Client: My target is a molybdopterin oxidoreductase from the Terrabacteria group: MEVKEITCIVCPLGCRIKVEMEGGEIKSIKGYSCPKGLEYAKNEVTMPKRMVTTSVRAKGGHLPLLSVRTKEPVPKEKIHEIMLELAKIEVKAPVKIGDVIVKNILGTGVDVIATRNLYKKEVS

My starting design is a 74-residue minibinder: SKYDSEKFKQFFLDWHEEEIKAIGKPSPSDVEIAKEILYFYHDVGGISKKRIRKLVKRNQSFFGDDKELQDFLN

Folding the sequences together gives this model.
């Protein structure tokens, strides 16, 4: 039995909806206040999601790129656009593992974080 | 700047290889991160195991005889 808790975004109420799952099937949904909230919860928990792991361009670092990942899984259908967006950015050394590189990537509510330290390049 | 499926795949594969070569002598965590990116590129990005195998062969000193990676590629 898996329990997922989500915040409904369809209206200002921000209902905290609890969805009980077993074997990929919805067993119960509680905490919604309207039919749109119920439908939102169903779509949210059944949407195919994947973690994104890739690199972004880095400037002034001991490496020319910095490995990153999404903090949480994102909708699979958005991954292509996320990869293109990450290919456009450039981070500046230094960076610490866990630092937020992009907040709320493409409106997903998910941050992209560094998965390694990036040290400043030595200047002779 | 116009997206093309094969150019998209090649761009990210080349990008990742640039990172690998820049690292040079990897730490164990460097190898694990590099592997995770390759798995993602295959599983989600649709990059073939054949293309990934070629990258790994070109960078054998980085990856070594990693059993998990070899099992993935076979």
């Amino acid at each position: 039995m898996e329990v997922k808790e989500i915040t409904c975004i369809v209206c200002p109420l921000g209902c905290r909806i609890k969805v009980e799952m077993e074997g990929g099937e919805i067993k119960s949904i509680k905490g919604y206040s309207c039919p749109k909230g119920l439908e939102y919860a169903k779509n949210e928990v059944t949407m195919p999601k994947r973690m994104v792991t890739t690199s972004v361009r880095a400037k002034g670092g001991h490496l020319p790129l910095l490995s990153v990942r999404t903090k949480e899984p994102v909708p699979k259908e958005k991954i292509h656009e996320i990869m293109l967006e990450l290919a456009k950015i450039e981070v500046k050394a230094p960076v610490k593992i866990g630092d937020v590189i992009v907040k709320n990537i493409l409106g997903t509510g998910v941050d992209v974080i560094a998965t390694r330290n990036l040290y400043k390049k030595e200047v002779s | 700047s116009k997206y093309d499926s094969e150019k998209f795949k090649q761009f990210f594969l080349d990008w990742h290889e640039e990172e690998i070569k820049a690292i040079g002598k990897p730490s164990p965590s460097d190898v694990e991160i590099a592997k995770e990116i390759l798995y993602f590129y295959h599983d989600v990005g649709g990059i073939s195991k054949k293309r990934i195998r070629k990258l790994v062969k070109r960078n054998q000193s980085f990856f070594g005889d990693d059993k998990e990676l070899q099992d993935f590629l076979n």

How does it sit on the target?

Consultant: Nothing here is measured; the structures and all effects on binding are a model's predictions. The binder rests two helices on the target. On the first, Phe8, Phe11 and Phe12 cover a target helix bearing His80, Met83, Leu84 and Ala87, while Trp15, Glu19, Ala22 and Ile23 continue across the neighbouring strands and a loop. On the second, Ile37, Phe40, Tyr41 and Val44 follow the target from Arg50 to Thr54, and Asp30 pairs with the target's Arg116. Each candidate is compared with the parent, meaning the best design so far.

Client: What does F11I+D30L do?

Consultant: Binder Phe11 lies against target Ala87, and Asp30 makes the salt bridge to target Arg116. This candidate ranks worse than the parent and has no reliable pose. Leucine cannot replace the charge pairing, which may matter, but the loss of the ring at position 11 could contribute too.

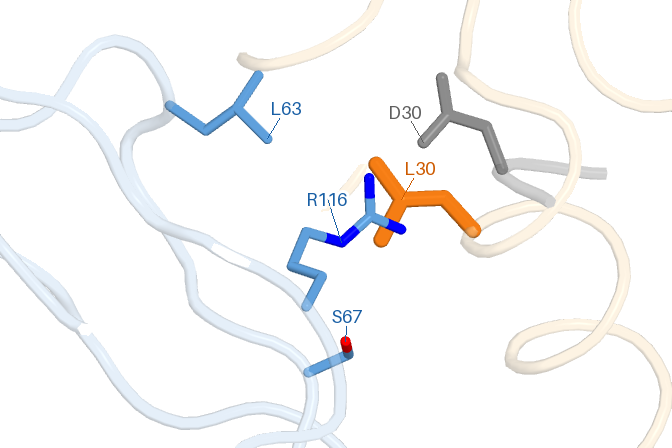
D30L is laid onto the parent's pose, with the old side chain gray, the new one orange, and target Leu63, Ser67 and Arg116 blue. In every panel, a dashed line is a polar contact in that particular model; the description keeps to bonds found in a majority of the models.

Client: And F11I+F12E?

Consultant: Both binder rings touch target Ala87, and Phe12 also meets Met83 on that target helix. The pair underperforms in silico. Its placement is uncertain, so I can only infer that a charged glutamate suits this nonpolar patch poorly, especially with the adjacent ring gone.

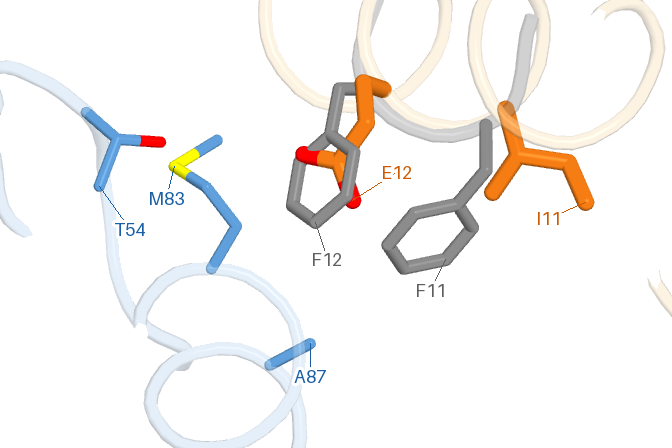
F11I+F12E is overlaid on the parent's pose beside target Thr54, Met83 and Ala87.

Client: How about E18F+I37L?

Consultant: Glu18, on the binder's first helix, only grazes target Pro64 and Leu65, while Ile37 sits on the target strand at Thr53 and Thr54. Computed binding goes down, and no trustworthy contacts emerge. Leucine branches differently from isoleucine and may fit the strand less well, or the new ring may be unwelcome.

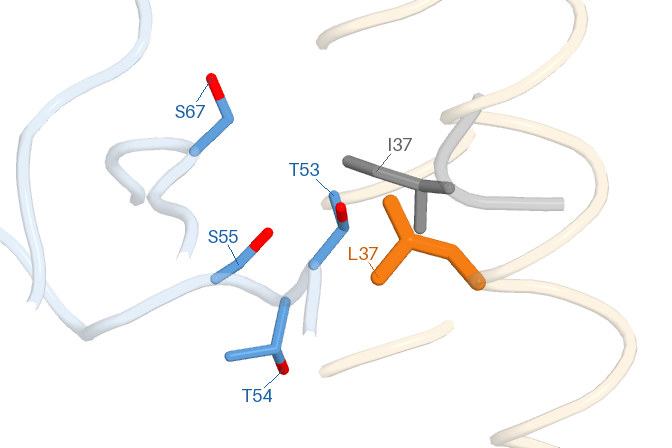
I37L is shown with target Thr53, Thr54, Ser55 and Ser67.

Client: What happens with F8Y+F11Y+D30Y?

Consultant: Binder Phe8 nestles among target His80, Met83 and Leu84, Phe11 covers target Ala87, and Asp30 holds the salt bridge. The candidate comes out behind in the prediction, without a settled pose. Hydroxyl groups can be costly to bury, and position 30 loses its charge, but these effects cannot be separated.

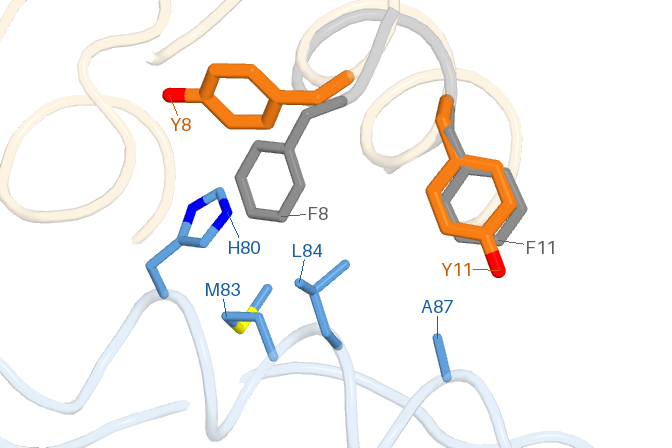
F8Y+F11Y is placed on the parent's pose near target His80, Met83, Leu84 and Ala87.

Client: What about I33L+F40R?

Consultant: On the binder's second helix, Ile33 leans on target Arg116, and Phe40 fills a site lined by target Met51, Val52, Thr53, Ile79 and Met83. This one is inferior by the score and cannot be placed with confidence. A plausible cost is putting arginine's charge into largely nonpolar surroundings, though I33L may share the blame.

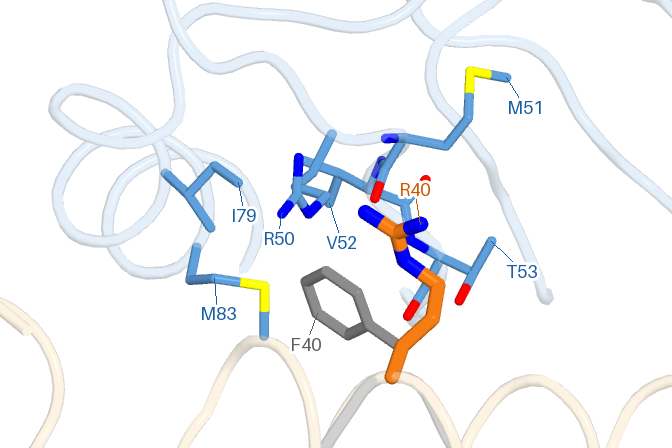
F40R is superimposed on the parent's pose among target Arg50, Met51, Val52, Thr53, Ile79 and Met83.

Client: And E19I+D30Y?

Consultant: Binder Glu19 hydrogen-bonds to target Ser55 and lies against target Leu65; Asp30 is the partner of target Arg116. The candidate ranks worse. There is no dependable structure, but both edits remove a carboxylate that has a polar partner, which could explain it.

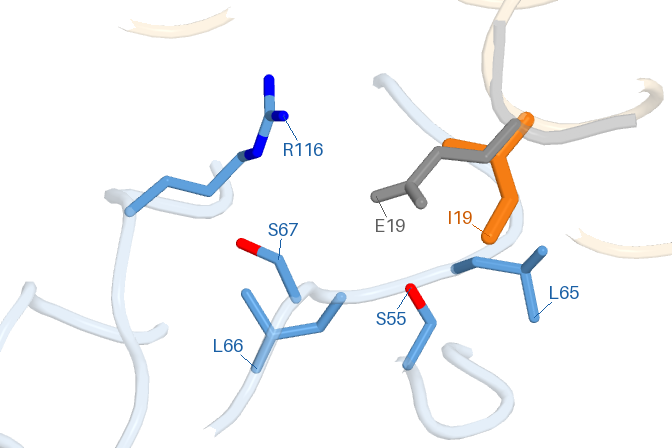
E19I is laid onto the parent's pose with target Ser55, Leu65, Leu66, Ser67 and Arg116.

Client: How does A22E+I33V fare?

Consultant: Both binder residues touch target loops, Ala22 at Pro64 and Ile33 at Arg116. In silico the candidate underperforms, and its pose is unresolved. Glutamate may be too large or polar beside the proline, and valine has less reach than isoleucine.

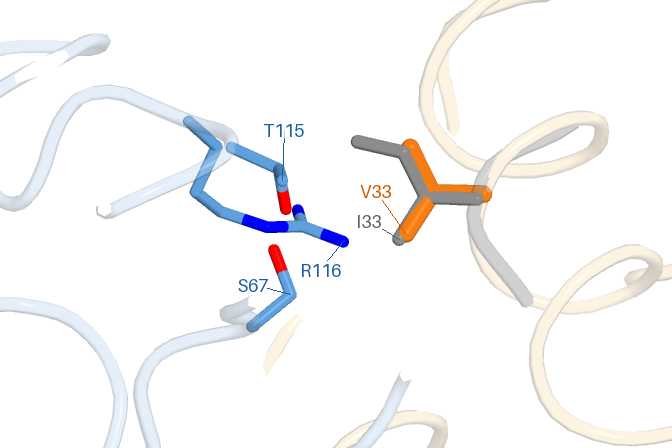
I33V is overlaid on the parent's pose near target Ser67, Thr115 and Arg116.

Client: What of F8T+F12V+I33H?

Consultant: The binder's Phe8 and Phe12 flank target Met83, and its Ile33 meets target Arg116. Computed binding goes down, with no clear docking position. Threonine and valine probably cover less of the target helix, and both are weaker helix formers. Histidine's part is unknown.

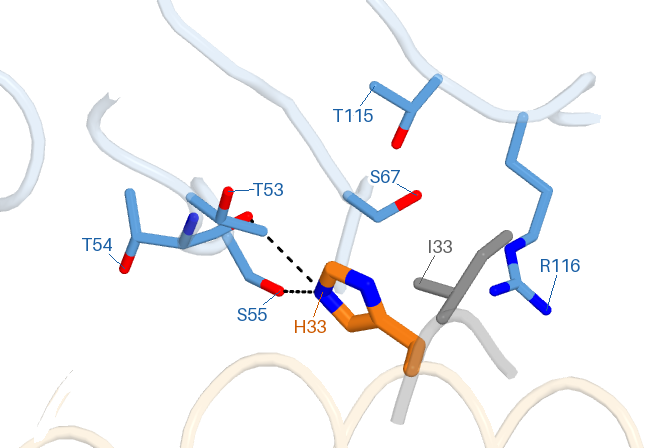
I33H appears with target Thr53, Thr54, Ser55, Ser67, Thr115 and Arg116.

Client: And F12E+E19Q?

Consultant: Binder Phe12 covers target Met83 and Ala87, and Glu19 bonds to target Ser55. By the score the result is inferior, and the new contacts are uncertain. Glutamine can still hydrogen-bond, so a charge at position 12 looks the harsher change, although neither edit appears alone.

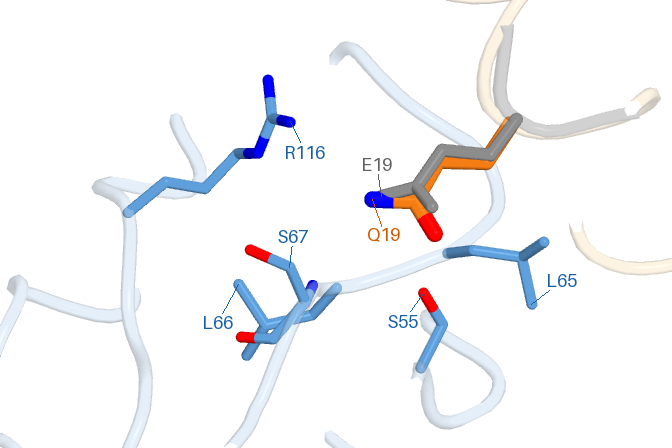
E19Q is set on the parent's pose beside target Ser55, Leu65, Leu66, Ser67 and Arg116.

Client: What does K2N do?

Consultant: Lys2 sits in the binder's opening loop and has no lasting contact with the target. The candidate ranks about level with the parent. Asparagine finds no stable partner here either, which probably explains the indifference. The starting design remains the parent.

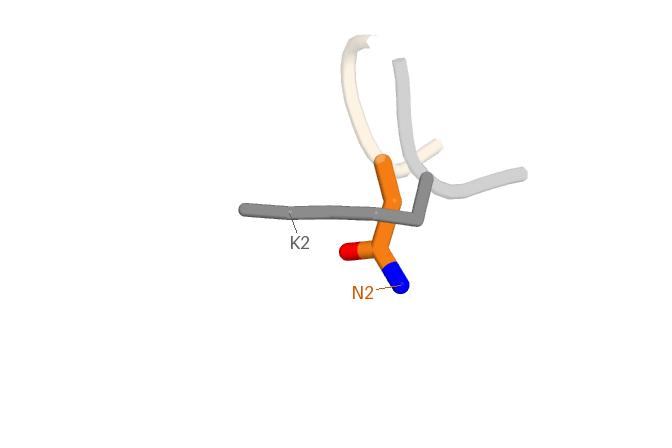
K2N is shown with no target residue near enough to draw.

Client: And K2N+W15L?

Consultant: This joins the same loop edit to one at binder Trp15, which spans target Val56, Arg57, Leu65 and Ala87. The candidate comes out far ahead in the prediction and becomes the parent, carrying both edits forward. Leu15 touches only target Leu65, and Asn2 stays free. Since K2N alone is neutral, the gain points to W15L. Tryptophan may be too bulky here, keeping the rest of the helix from settling, so touching more residues need not mean fitting better.

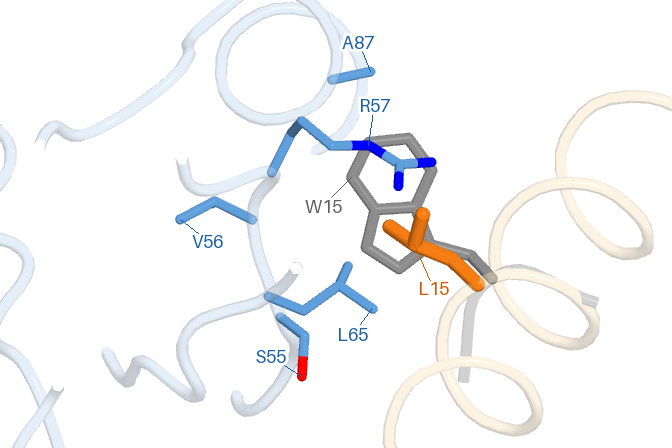
W15L is shown against target Ser55, Val56, Arg57, Leu65 and Ala87.

Client: From that parent, what about F8Q+L15V?

Consultant: Binder Phe8 covers target His80, Met83 and Leu84, and Leu15 rests on target Leu65. This ranks far worse and yields no credible pose. Glutamine gives up nonpolar cover, and valine may be too short or awkward in the helix; either could be responsible.

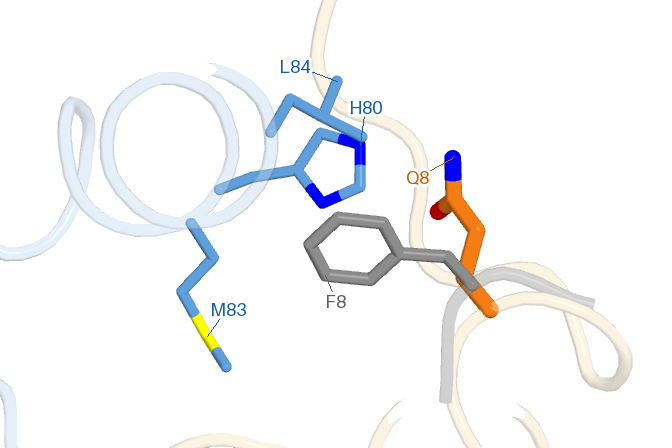
F8Q is shown beside target His80, Met83 and Leu84.

Client: How does F8E do?

Consultant: It replaces that same binder ring over target His80, Met83 and Leu84. Computed binding goes down sharply. Glu8 lies against target His80 and hydrogen-bonds to it, but the contacts with Met83 and Leu84 vanish. In this parent, the polar bond apparently cannot repay leaving that greasy surface uncovered.

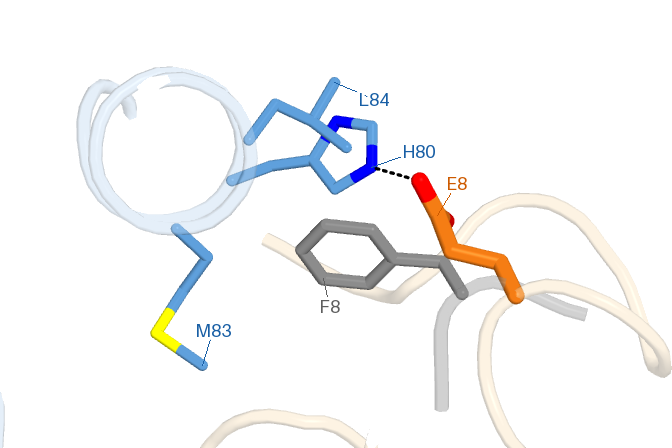
F8E is drawn with target His80, Met83 and Leu84.

Client: And F8W+F12Q+F40V?

Consultant: These binder rings converge on target Met83, Phe8 and Phe12 from the first helix and Phe40 from the second. The candidate underperforms heavily in silico, leaving no reliable pose. Glutamine and valine likely hollow out the nonpolar centre of the interface, and tryptophan may add crowding.

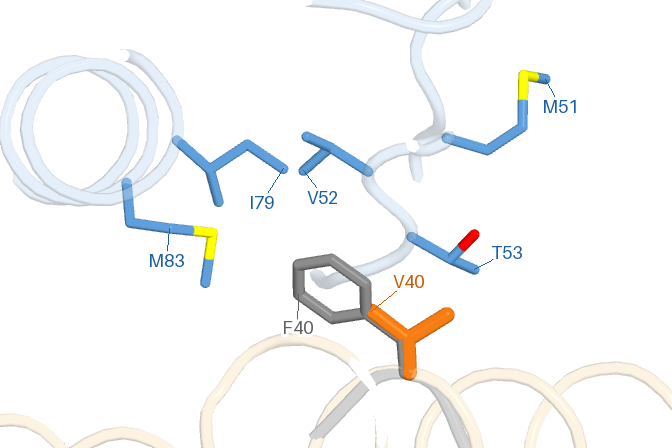
F40V is laid onto the parent's pose among target Met51, Val52, Thr53, Ile79 and Met83.

Client: What happens with G45M?

Consultant: Gly45, in the binder's second helix, makes no consistent contact with the target. The candidate outperforms the parent in silico and takes its place. Met45 now reaches target Met83. Its flexible, nonpolar side chain probably extends the packing there, and replacing glycine may also steady the helix.

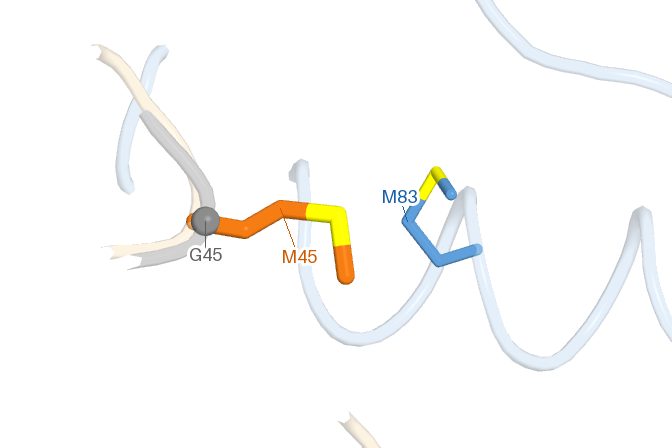
G45M is shown next to target Met83.

Client: What about D30W?

Consultant: Binder Asp30 still forms the salt bridge with target Arg116. The candidate is far inferior by the score, and its placement is uncertain. This time position 30 is isolated. The likely need is a small acidic side chain facing the arginine, which also fits the candidates carrying leucine or tyrosine there, though lost charge and added bulk cannot be told apart.

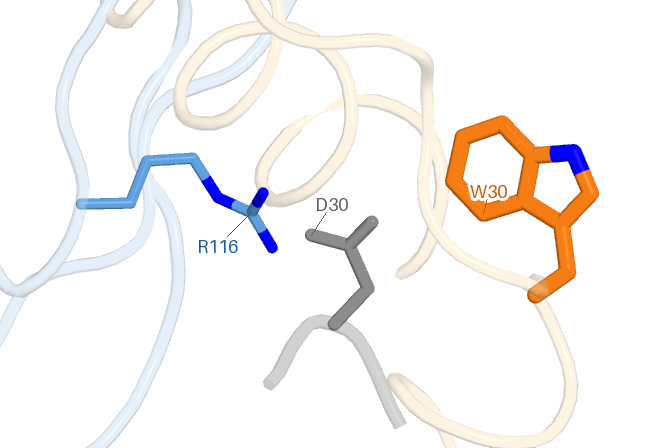
D30W is overlaid on the parent's pose by target Arg116.

Client: And D4F+F8E+V44E?

Consultant: Asp4, in the binder's opening loop, has no regular target partner. Phe8 covers target His80, Met83 and Leu84, and Val44 touches target Arg50 and Ile79. The candidate ranks better and becomes the parent with all three edits.

Phe4 now lies on target Ile79, His80 and Met83. Glu8 hydrogen-bonds to target His80 and touches both it and Leu84. Glu44 keeps valine's contacts and adds a salt bridge to target Arg50. Elsewhere, binder Tyr3 gains a backbone hydrogen bond with target His80, and Glu19 bonds to the backbone of target Ser67. Since F8E alone comes out far behind in an earlier parent, Phe4, perhaps helped by Met45, may supply the cover that Phe8 gives up. No single edit can take the credit.

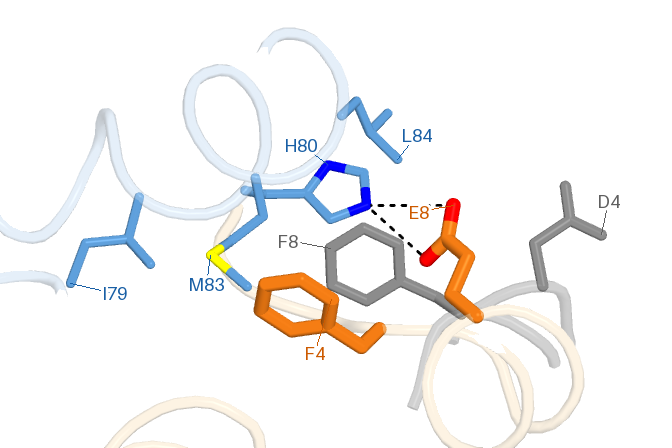
D4F+F8E is shown with target Ile79, His80, Met83 and Leu84.

Client: What does Y3L do?

Consultant: Binder Tyr3 has that backbone hydrogen bond with target His80. Computed binding is essentially unchanged, so the parent keeps tyrosine. Leu3 rests against the histidine instead, suggesting that one modest contact substitutes for another.

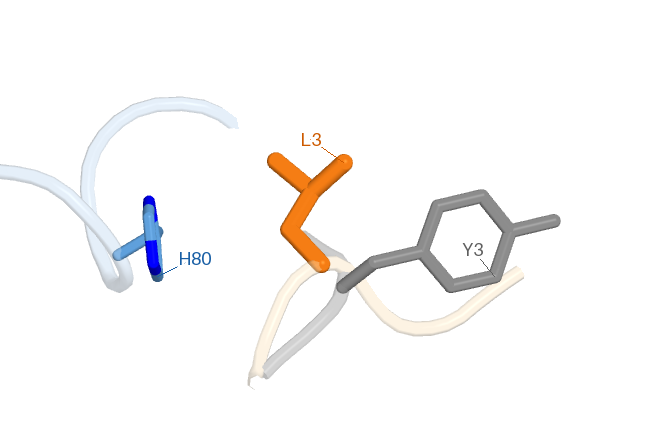
Y3L is drawn beside target His80.

Client: Which design is best overall?

Consultant: The one with K2N+D4F+F8E+W15L+V44E+G45M. It ranks far better than the start, and its interface is predicted with confidence. Its sequence is: SNYFSEKEKQFFLDLHEEEIKAIGKPSPSDVEIAKEILYFYHDEMGISKKRIRKLVKRNQSFFGDDKELQDFLN

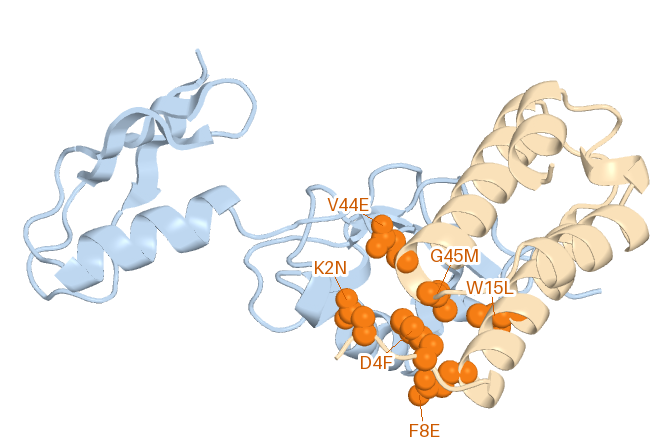
The whole final complex is shown with the target pale blue, the binder pale orange, and side chains that differ from the start as orange spheres.

Client: So what does this target want from a binder?

Consultant: The predictions favor nonpolar cover around target Ile79, Met83 and Ala87, supplied by rings at binder positions 4, 11, 12 and 40 and methionine at 45. Beside that, they favor leucine at 15 against target Leu65. The best design also keeps Ile37 and the hydrogen-bonding Tyr41 at target Thr54, with Ala22 and Ile23 on target Pro64 and Leu63.

Around this centre, they favor acidic side chains with partners: binder Asp30 with target Arg116, Glu19 with target Ser55, Ser67 and Arg116, Glu44 with target Arg50, and Glu18 with target Arg57. Binder positions 2 and 3 tolerate the edits tried, even though Asn2 reaches the backbone of target Lys76 in the final model.

The evidence is clearest at binder positions 8, 15, 30 and 45; the other preferences rest on combined edits or modelled contacts. The predictions argue against tryptophan at 15, trading Asp30 for a bulky neutral residue, and shrinking or charging the rings at 12 and 40. They also disfavor removing the ring at 8 unless something else covers that stretch of the target helix.